# A helical minibinder against a Pedobacter carboxypeptidase family protein

Target sequence, possibly one domain of the protein: MKKLSIQFLAAVGLMAGLFAFQSAKDGAIQGTVVPAEGASVVMAISGRDTVRAEINTGAFMLSKVKPGTYTVWFKGIAPYKDTSVEAVAVVEGSTTDVGAVKLLQ

Starting minibinder, 81 residues: VEEAIKKLEKALEKIEDKLSPSQMPTYNDLRENAEVLKEEAKNADEEQKAEIYEQVDFLFMILDMLKEEAEEEKKKKKKKQ

The site lay across the target's strands and adjoining loops. Met43, Ile45 and Trp73 formed a hydrophobic patch, the backbone of Gly47 and the nearby Thr50 offered hydrogen bonds, and Arg48, Arg52, Lys75, Asp82 and Glu86 supplied charge. The starting binder met the Gly47 loop with helix 2 and laid helix 3 across the patch.

All structures and binding effects described here were predicted by computation, and none was measured. Every swap was in the binder, and each variant was made from, and compared with, the best design so far.

## 1. Positions 30 and 58

With Leu30→Arg and Phe58→Val, computed binding went down, and the starting design was retained. Phe58 had rested against target Met43, Thr50 and Arg52, while Leu30 had grazed target Ile45. The variant could not be placed reliably. Valine may have covered too little surface, or arginine may have brought charge into a nonpolar spot.

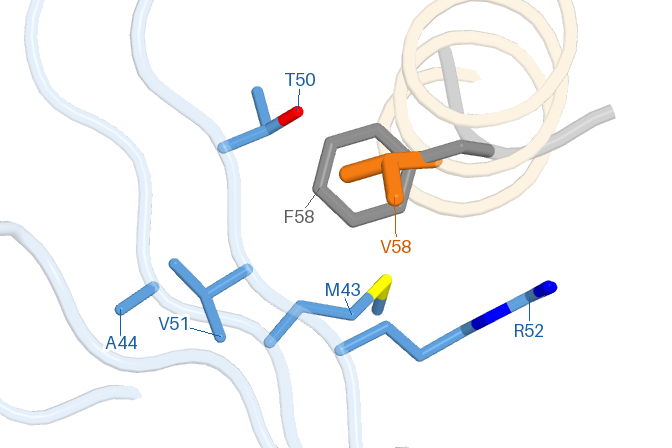
Phe58→Val near target Met43, Thr50 and Arg52, with the old side chain gray, the new one orange and target residues blue. Each close-up shows one of several predicted models, with close polar atoms joined by dashes; the text counts only contacts that most of the models share.

## 2. Positions 22, 32 and 65

Ser22→Arg, Glu32→Gly and Met65→Arg sent computed binding up and were carried forward. Met65 had packed against target Met43, Trp73, Lys75 and Asp82; Arg65 kept only Trp73. Positions 22 and 32 made little contact before or after. The binder shifted, giving up some packing, but its Glu51 and Glu54 gained salt bridges to target Arg52. The benefit may therefore have come from the new placement.

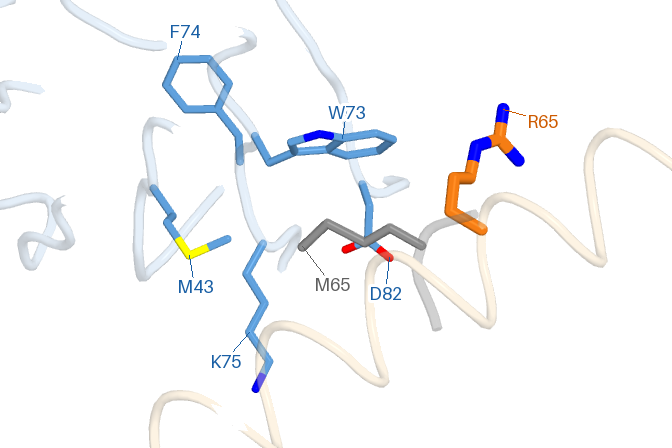
Met65→Arg beside target Met43, Trp73, Lys75 and Asp82.

## 3. Positions 37 and 55

After Leu37→Phe and Gln55→Asn, computed binding rose, and both swaps were kept. Phe37 reached target Thr50, whereas leucine had made no lasting contact. Gln55 had hydrogen-bonded to target Thr50 and Arg52; the shorter asparagine kept the Arg52 bond and packed against target Met43. Binder Asn33 also gained hydrogen bonds to the backbone of target Gly47, suggesting a closer fit along both helices.

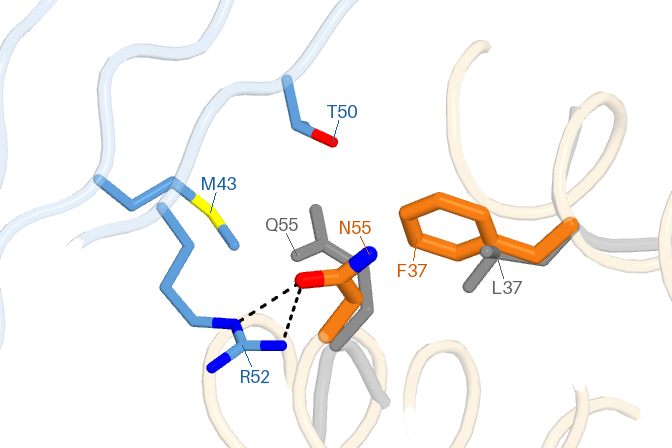
Gln55→Asn and Leu37→Phe near target Met43, Thr50 and Arg52, with the old binder laid onto the new pose.

## 4. Positions 28, 29 and 55

This variant combined Asn28→Asp, Asp29→His and Asn55→Leu. Computed binding fell sharply, and no dependable pose emerged. Asn28 had been peripheral, but Asp29 had fitted against target Ile45 and Ser46 while hydrogen-bonding to the Gly47 backbone. Histidine may have suited that niche poorly, and a leucine side chain could not reproduce the hydrogen bond from Asn55 to target Arg52.

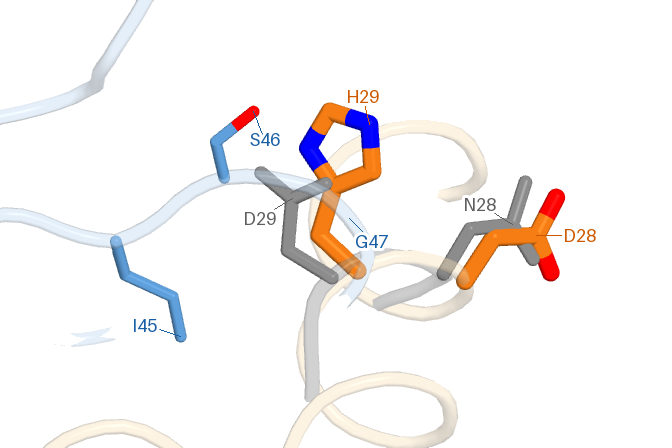
Asp29→His and Asn28→Asp, laid onto the earlier pose, near target Ile45, Ser46 and Gly47.

## 5. Positions 26, 29, 57 and 59

Thr26→Arg, Asp29→Ser, Asp57→Asn and Leu59→Gln took computed binding far down, leaving the binder's placement uncertain. The swaps removed two carboxylates that had engaged the target, one at the Gly47 loop and one paired with Lys75. They also put strongly polar groups where Thr26 and Leu59 had skimmed the hydrophobic patch. Any of these changes could have contributed.

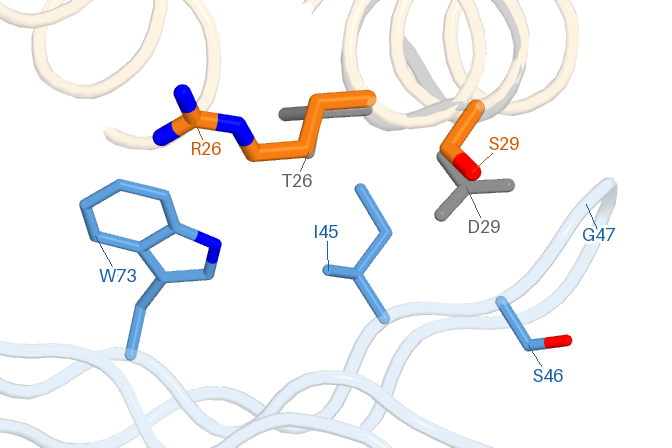
Thr26→Arg and Asp29→Ser, laid onto the earlier pose, near target Ile45, Gly47 and Trp73.

## 6. Positions 35, 51, 54 and 59

With Glu35→Arg, Glu51→Thr, Glu54→Asp and Leu59→Tyr, computed binding declined. The salt bridge to target Arg52 passed from position 51 to Asp54, and Arg35 found no steady partner. Tyr59 packed against target Met43 and Ile45 and hydrogen-bonded to Thr50. However, binder Asp29 and Asn33 lost their packing on target Ile45, and Asn33 lost its main-chain bond to target Gly47. The ring may have gained its contacts at the expense of helix 2.

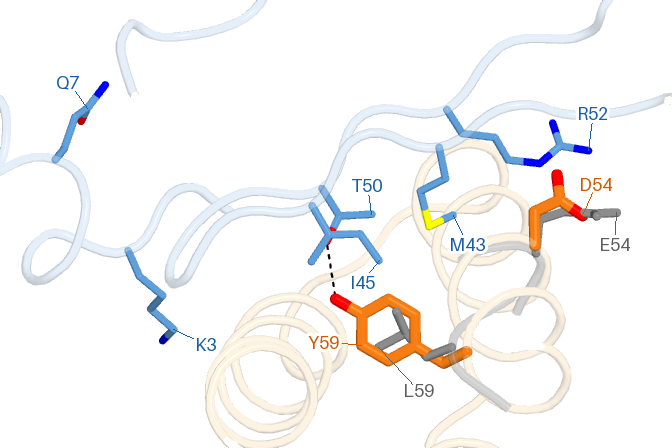
Leu59→Tyr and Glu54→Asp with target Met43, Ile45, Thr50 and Arg52.

## 7. Positions 28, 59 and 61

Asn28→Glu, Leu59→Trp and Met61→Leu brought a large drop in computed binding. Trp59 settled against target Met43, and Glu28 made no lasting contact. Met61 had reached target Lys75 and Asp82, but leucine reached only Lys75. Binder Asp57 lost its salt bridge, and binder Asn33 lost packing despite gaining a hydrogen bond. As with tyrosine, a bulky ring at 59 may have disturbed its surroundings.

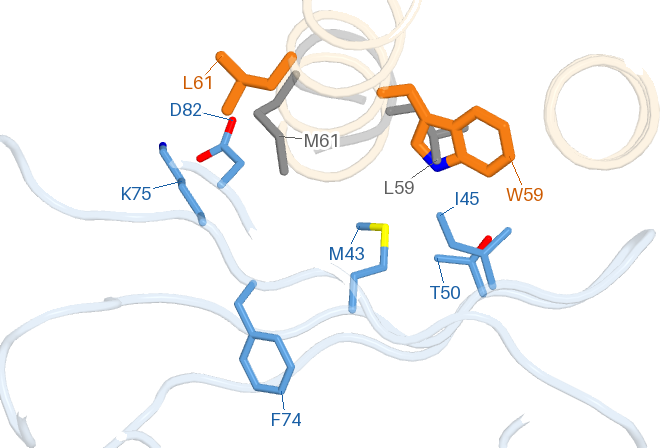
Met61→Leu and Leu59→Trp with target Met43, Ile45, Lys75 and Asp82.

## 8. Positions 51 and 54

Glu51→Leu and Glu54→Gly left computed binding about the same and were not adopted. At target Arg52, the salt bridge from Glu51 gave way to a backbone hydrogen bond, and the packing from position 54 all but vanished. Neither glutamate seemed essential, perhaps because ion pairs exposed to water often add little net stability.

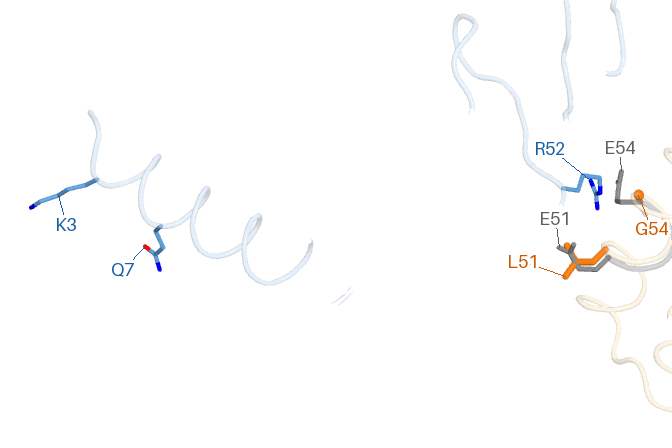
Glu51→Leu and Glu54→Gly near target Arg52.

## 9. Positions 25, 59 and 70

The swaps were Pro25→Thr, Leu59→Met and Ala70→Leu. Computed binding went up, making this the best design so far. Met59 only brushed target Met43 and Ile45, as leucine had, and positions 25 and 70 stayed out of steady contact, so their own contacts did not explain the gain. Elsewhere, binder Arg22 and Arg65 formed salt bridges with target Glu86 and Asp82, respectively, possibly through a small adjustment of the helices.

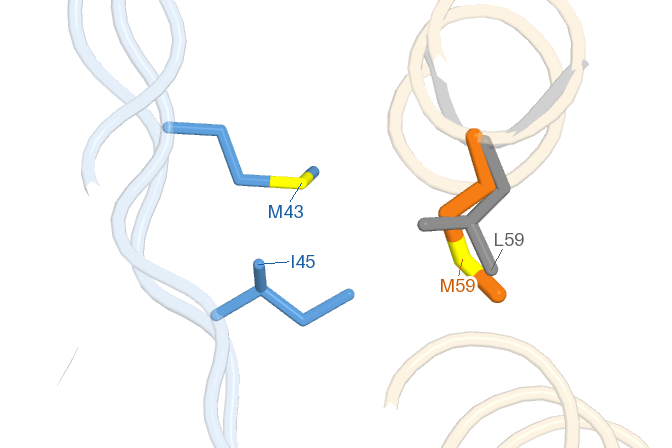
Leu59→Met beside target Met43 and Ile45.

## 10. Positions 35, 51 and 54

After Glu35→Asn, Glu51→Asn and Glu54→Leu, computed binding was essentially unchanged, and variant 9 remained the best design so far. Salt bridges to target Arg48 and Arg52 disappeared, although binder Asn51 hydrogen-bonded to the latter and Leu54 lay against it. Neutral side chains apparently served this edge about as well as acids.

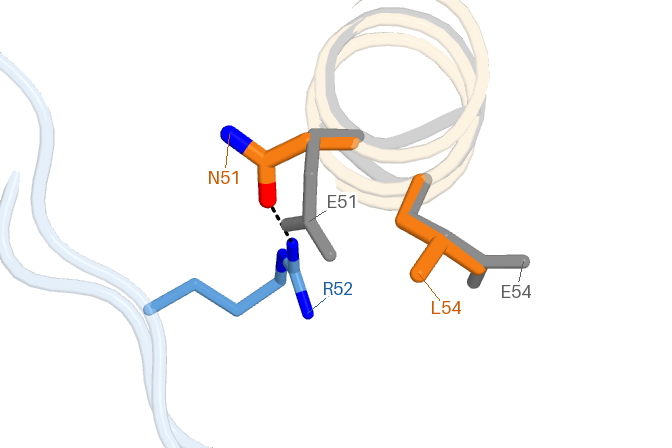
Glu51→Asn and Glu54→Leu beside target Arg52.

## 11. Positions 36 and 54

Val36→Leu and Glu54→Lys lowered computed binding. Position 36 still packed against target Arg48, and position 54 against target Arg52, so the contacts offered no clear cause. Repulsion between lysine and arginine was plausible, since neutral residues at 54 had been tolerated, but the larger leucine could also have been responsible.

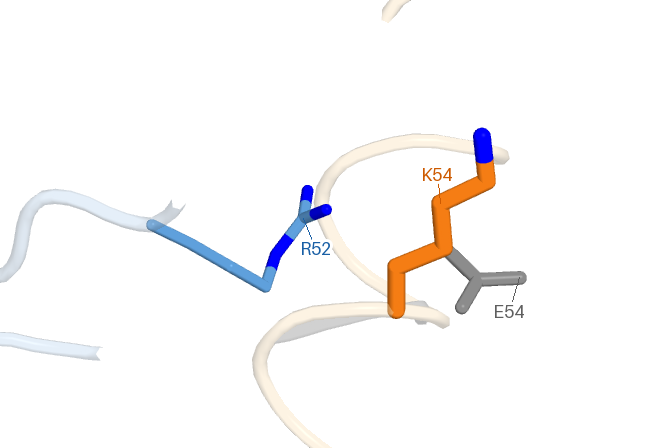
Glu54→Lys beside target Arg52.

## 12. Positions 51, 58, 65 and 77

With Glu51→Asp, Phe58→Leu, Arg65→Asn and Lys77→Arg, computed binding went up, and all four were carried forward. Leu58 kept the ring's contacts with target Val41, Met43 and Lys75, gave up Val42 and Trp73, and added Arg52. Asn65 stayed against target Trp73 and exchanged the salt bridge with target Asp82 for a hydrogen bond.

Asp51 preserved the ion pair with target Arg52, now joined by binder Glu54, while binder Asp57 lost its own with target Lys75. Position 77 remained off the interface. No single swap could be credited.

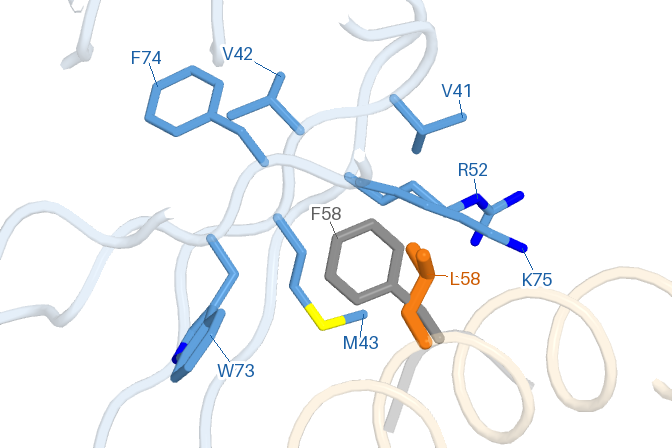
Phe58→Leu among target Val41, Met43, Arg52, Trp73 and Lys75.

## 13. Positions 22, 29 and 58

Arg22→Lys, Asp29→Pro and Leu58→Met drove computed binding steeply down, with no trustworthy pose. Lysine retained the charge that had paired with target Glu86, and methionine remained hydrophobic. Proline was the likeliest cause, because it removed the aspartate that met the target's Gly47 loop and lacks the backbone NH that a helix normally uses.

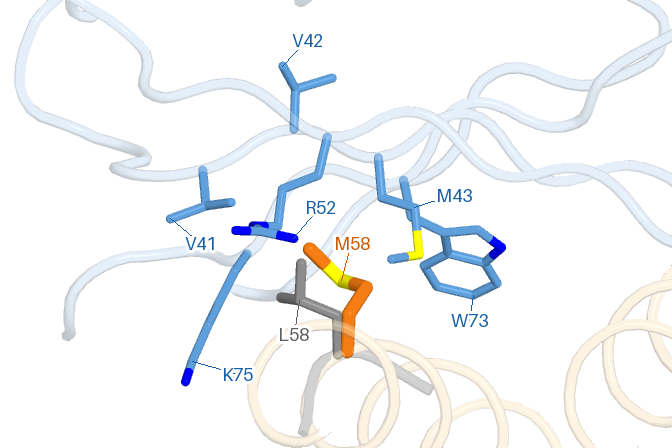
Leu58→Met, laid onto the earlier pose, among target Val41, Met43, Arg52 and Lys75.

## 14. Positions 22, 35, 51 and 58

This variant carried Arg22→Glu, Glu35→Lys, Asp51→Glu and Leu58→Glu. Computed binding dropped a long way, and the complex could not be modelled with confidence. Judging from the earlier pose, Glu22 would have faced a like charge in target Glu86, as would Lys35 in target Arg48. Glu58 would have pressed a carboxylate onto target Val41 and Met43, probably at a high cost in lost hydration.

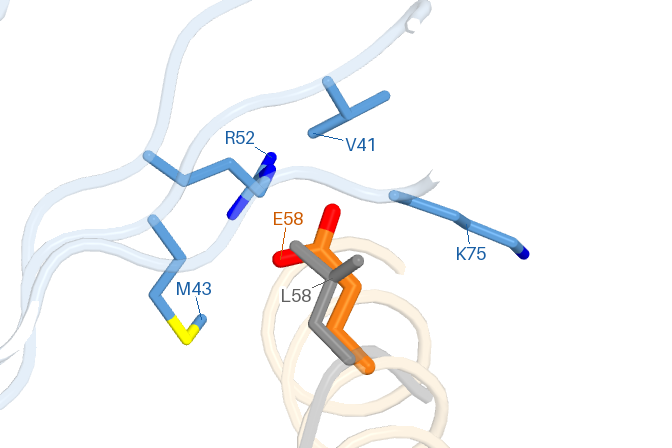
Leu58→Glu, laid onto the earlier pose, among target Val41, Met43, Arg52 and Lys75.

## 15. Positions 55 and 58

With Asn55→Ser and Leu58→Phe, computed binding held roughly level, so variant 12 was retained. Serine kept the hydrogen bond to target Arg52 but lost the packing on Met43, and phenylalanine regained target Val42 and Trp73. Unless the two effects cancelled, a small polar residue sufficed at 55 and either hydrophobic residue suited 58.

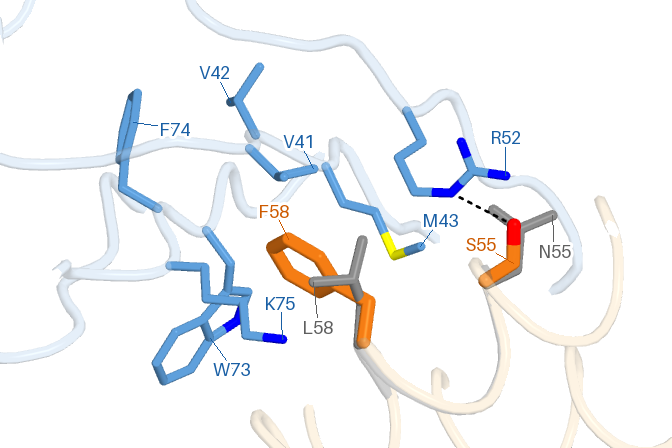
Leu58→Phe and Asn55→Ser with target Val41, Met43, Arg52 and Trp73.

## 16. Positions 29, 36 and 55

Asp29→Phe, Val36→Thr and Asn55→Asp sent computed binding far down. No reliable pose was available to show why. Phenylalanine may have been too large for the niche beside target Ile45 and Ser46, and its ring could not replace a side-chain hydrogen bond to the loop. The other swaps altered residues that had touched target Arg48, Met43 and Arg52, and may have added to the loss.

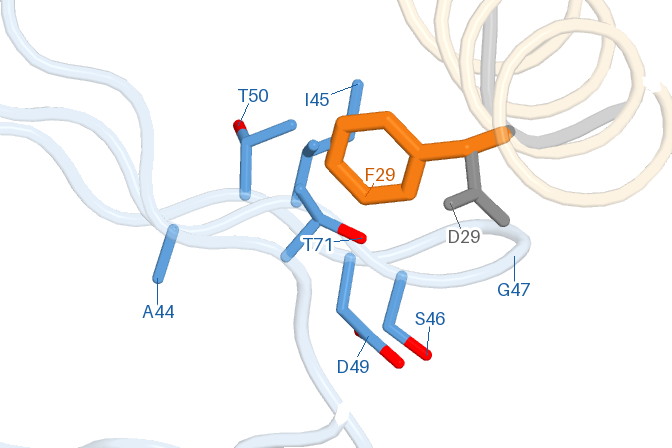
Asp29→Phe, laid onto the earlier pose, near target Ile45, Ser46 and Gly47.

## 17. Positions 22, 29 and 65

After Arg22→Ser, Asp29→Glu and Asn65→Ser, computed binding fell heavily. Glu29, one methylene longer than aspartate, hydrogen-bonded to target Thr71 instead of Gly47, and binder Asn33 also lost its bonds to target Gly47. Ser22 gave up the salt bridge to target Glu86, while Ser65 scarcely reached target Trp73 and Asp82. Several anchors loosened together, and charge alone at 29 did not appear enough to hold the loop.

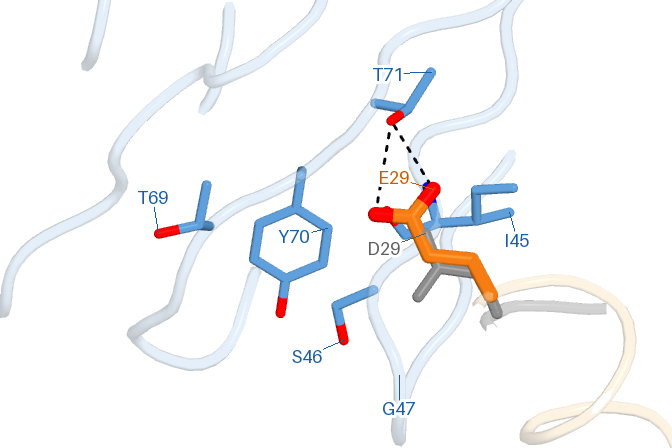
Asp29→Glu with target Ile45, Ser46, Gly47 and Thr71.

## 18. Positions 57 and 58

Asp57→Glu and Leu58→Phe made no appreciable difference to computed binding and were not kept. Neither acid at 57 held a steady contact. Phenylalanine again traded target Arg52 for Val42 and Trp73. This cleaner comparison suggested that leucine and phenylalanine were nearly interchangeable here, and that Phe58→Leu alone had not driven the gain in variant 12.

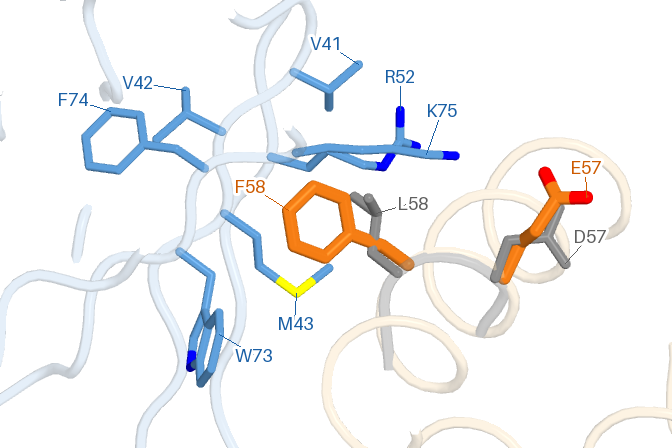
Leu58→Phe and Asp57→Glu with target Val41, Met43, Trp73 and Lys75.

## 19. Positions 28, 30, 35 and 54

Asn28→Ser, Leu30→Phe, Glu35→Asp and Glu54→Ser produced a steep fall in computed binding and no convincing pose. Only Glu54 had made substantial contact, with target Arg52, yet it had been replaceable before, so the contacts explained little. Leu30 may have supported the binder's own fold, which would also fit the loss when arginine was placed there.

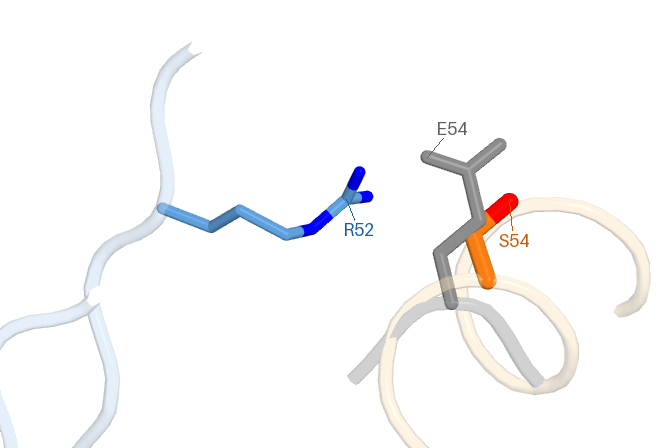
Glu54→Ser beside target Arg52.

## The resulting design

Variant 12 was the best overall, accumulating the swaps of variants 2, 3, 9 and 12. Its computed binding was far above that of the start, and its interface was predicted with confidence.

Final sequence: VEEAIKKLEKALEKIEDKLSPRQMTTYNDLRGNAEVFKEEAKNADEEQKADIYENVDLMFMILDNLKEELEEEKKKRKKKQ

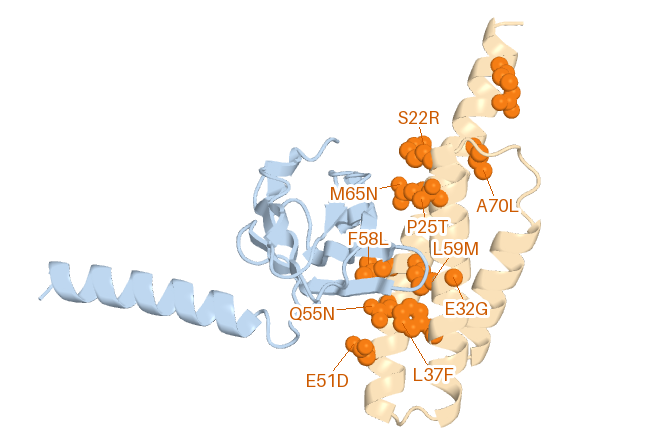
The final complex, with the target pale blue, the binder pale orange and side chains that differ from the start as orange spheres.

## What this target wants from a binder

On helix 2, the predictions favored short polar residues, Asp29 and Asn33, that packed against target Ile45 and hydrogen-bonded to the backbone of the Gly47 loop. Around them, binder Val36 lay against target Arg48, Phe37 covered target Thr50, and Arg22 paired with target Glu86.

On helix 3, they favored hydrophobic side chains over the target's Val41, Met43, Ile45 and Trp73: leucine or phenylalanine at 58, together with binder Met61 and Ile62. Polar groups completed the edges, with asparagine or serine at 55 bonding to target Arg52, and asparagine or arginine at 65 reaching target Trp73 and Asp82. Acids at 51 and 54 suited target Arg52, although some neutral residues did about as well.

The predictions disfavored variants that replaced Asp29, even with glutamate, and those that altered Asn28, Leu30 or Val36. The same held for variants that gave up Arg22 or carried valine or glutamate at 58, a large aromatic at 59, or lysine at 54. Each of these swaps came with others, so the individual cautions remain inferences. The best supported is to preserve the binder's hydrogen bonds to the target's Gly47 loop.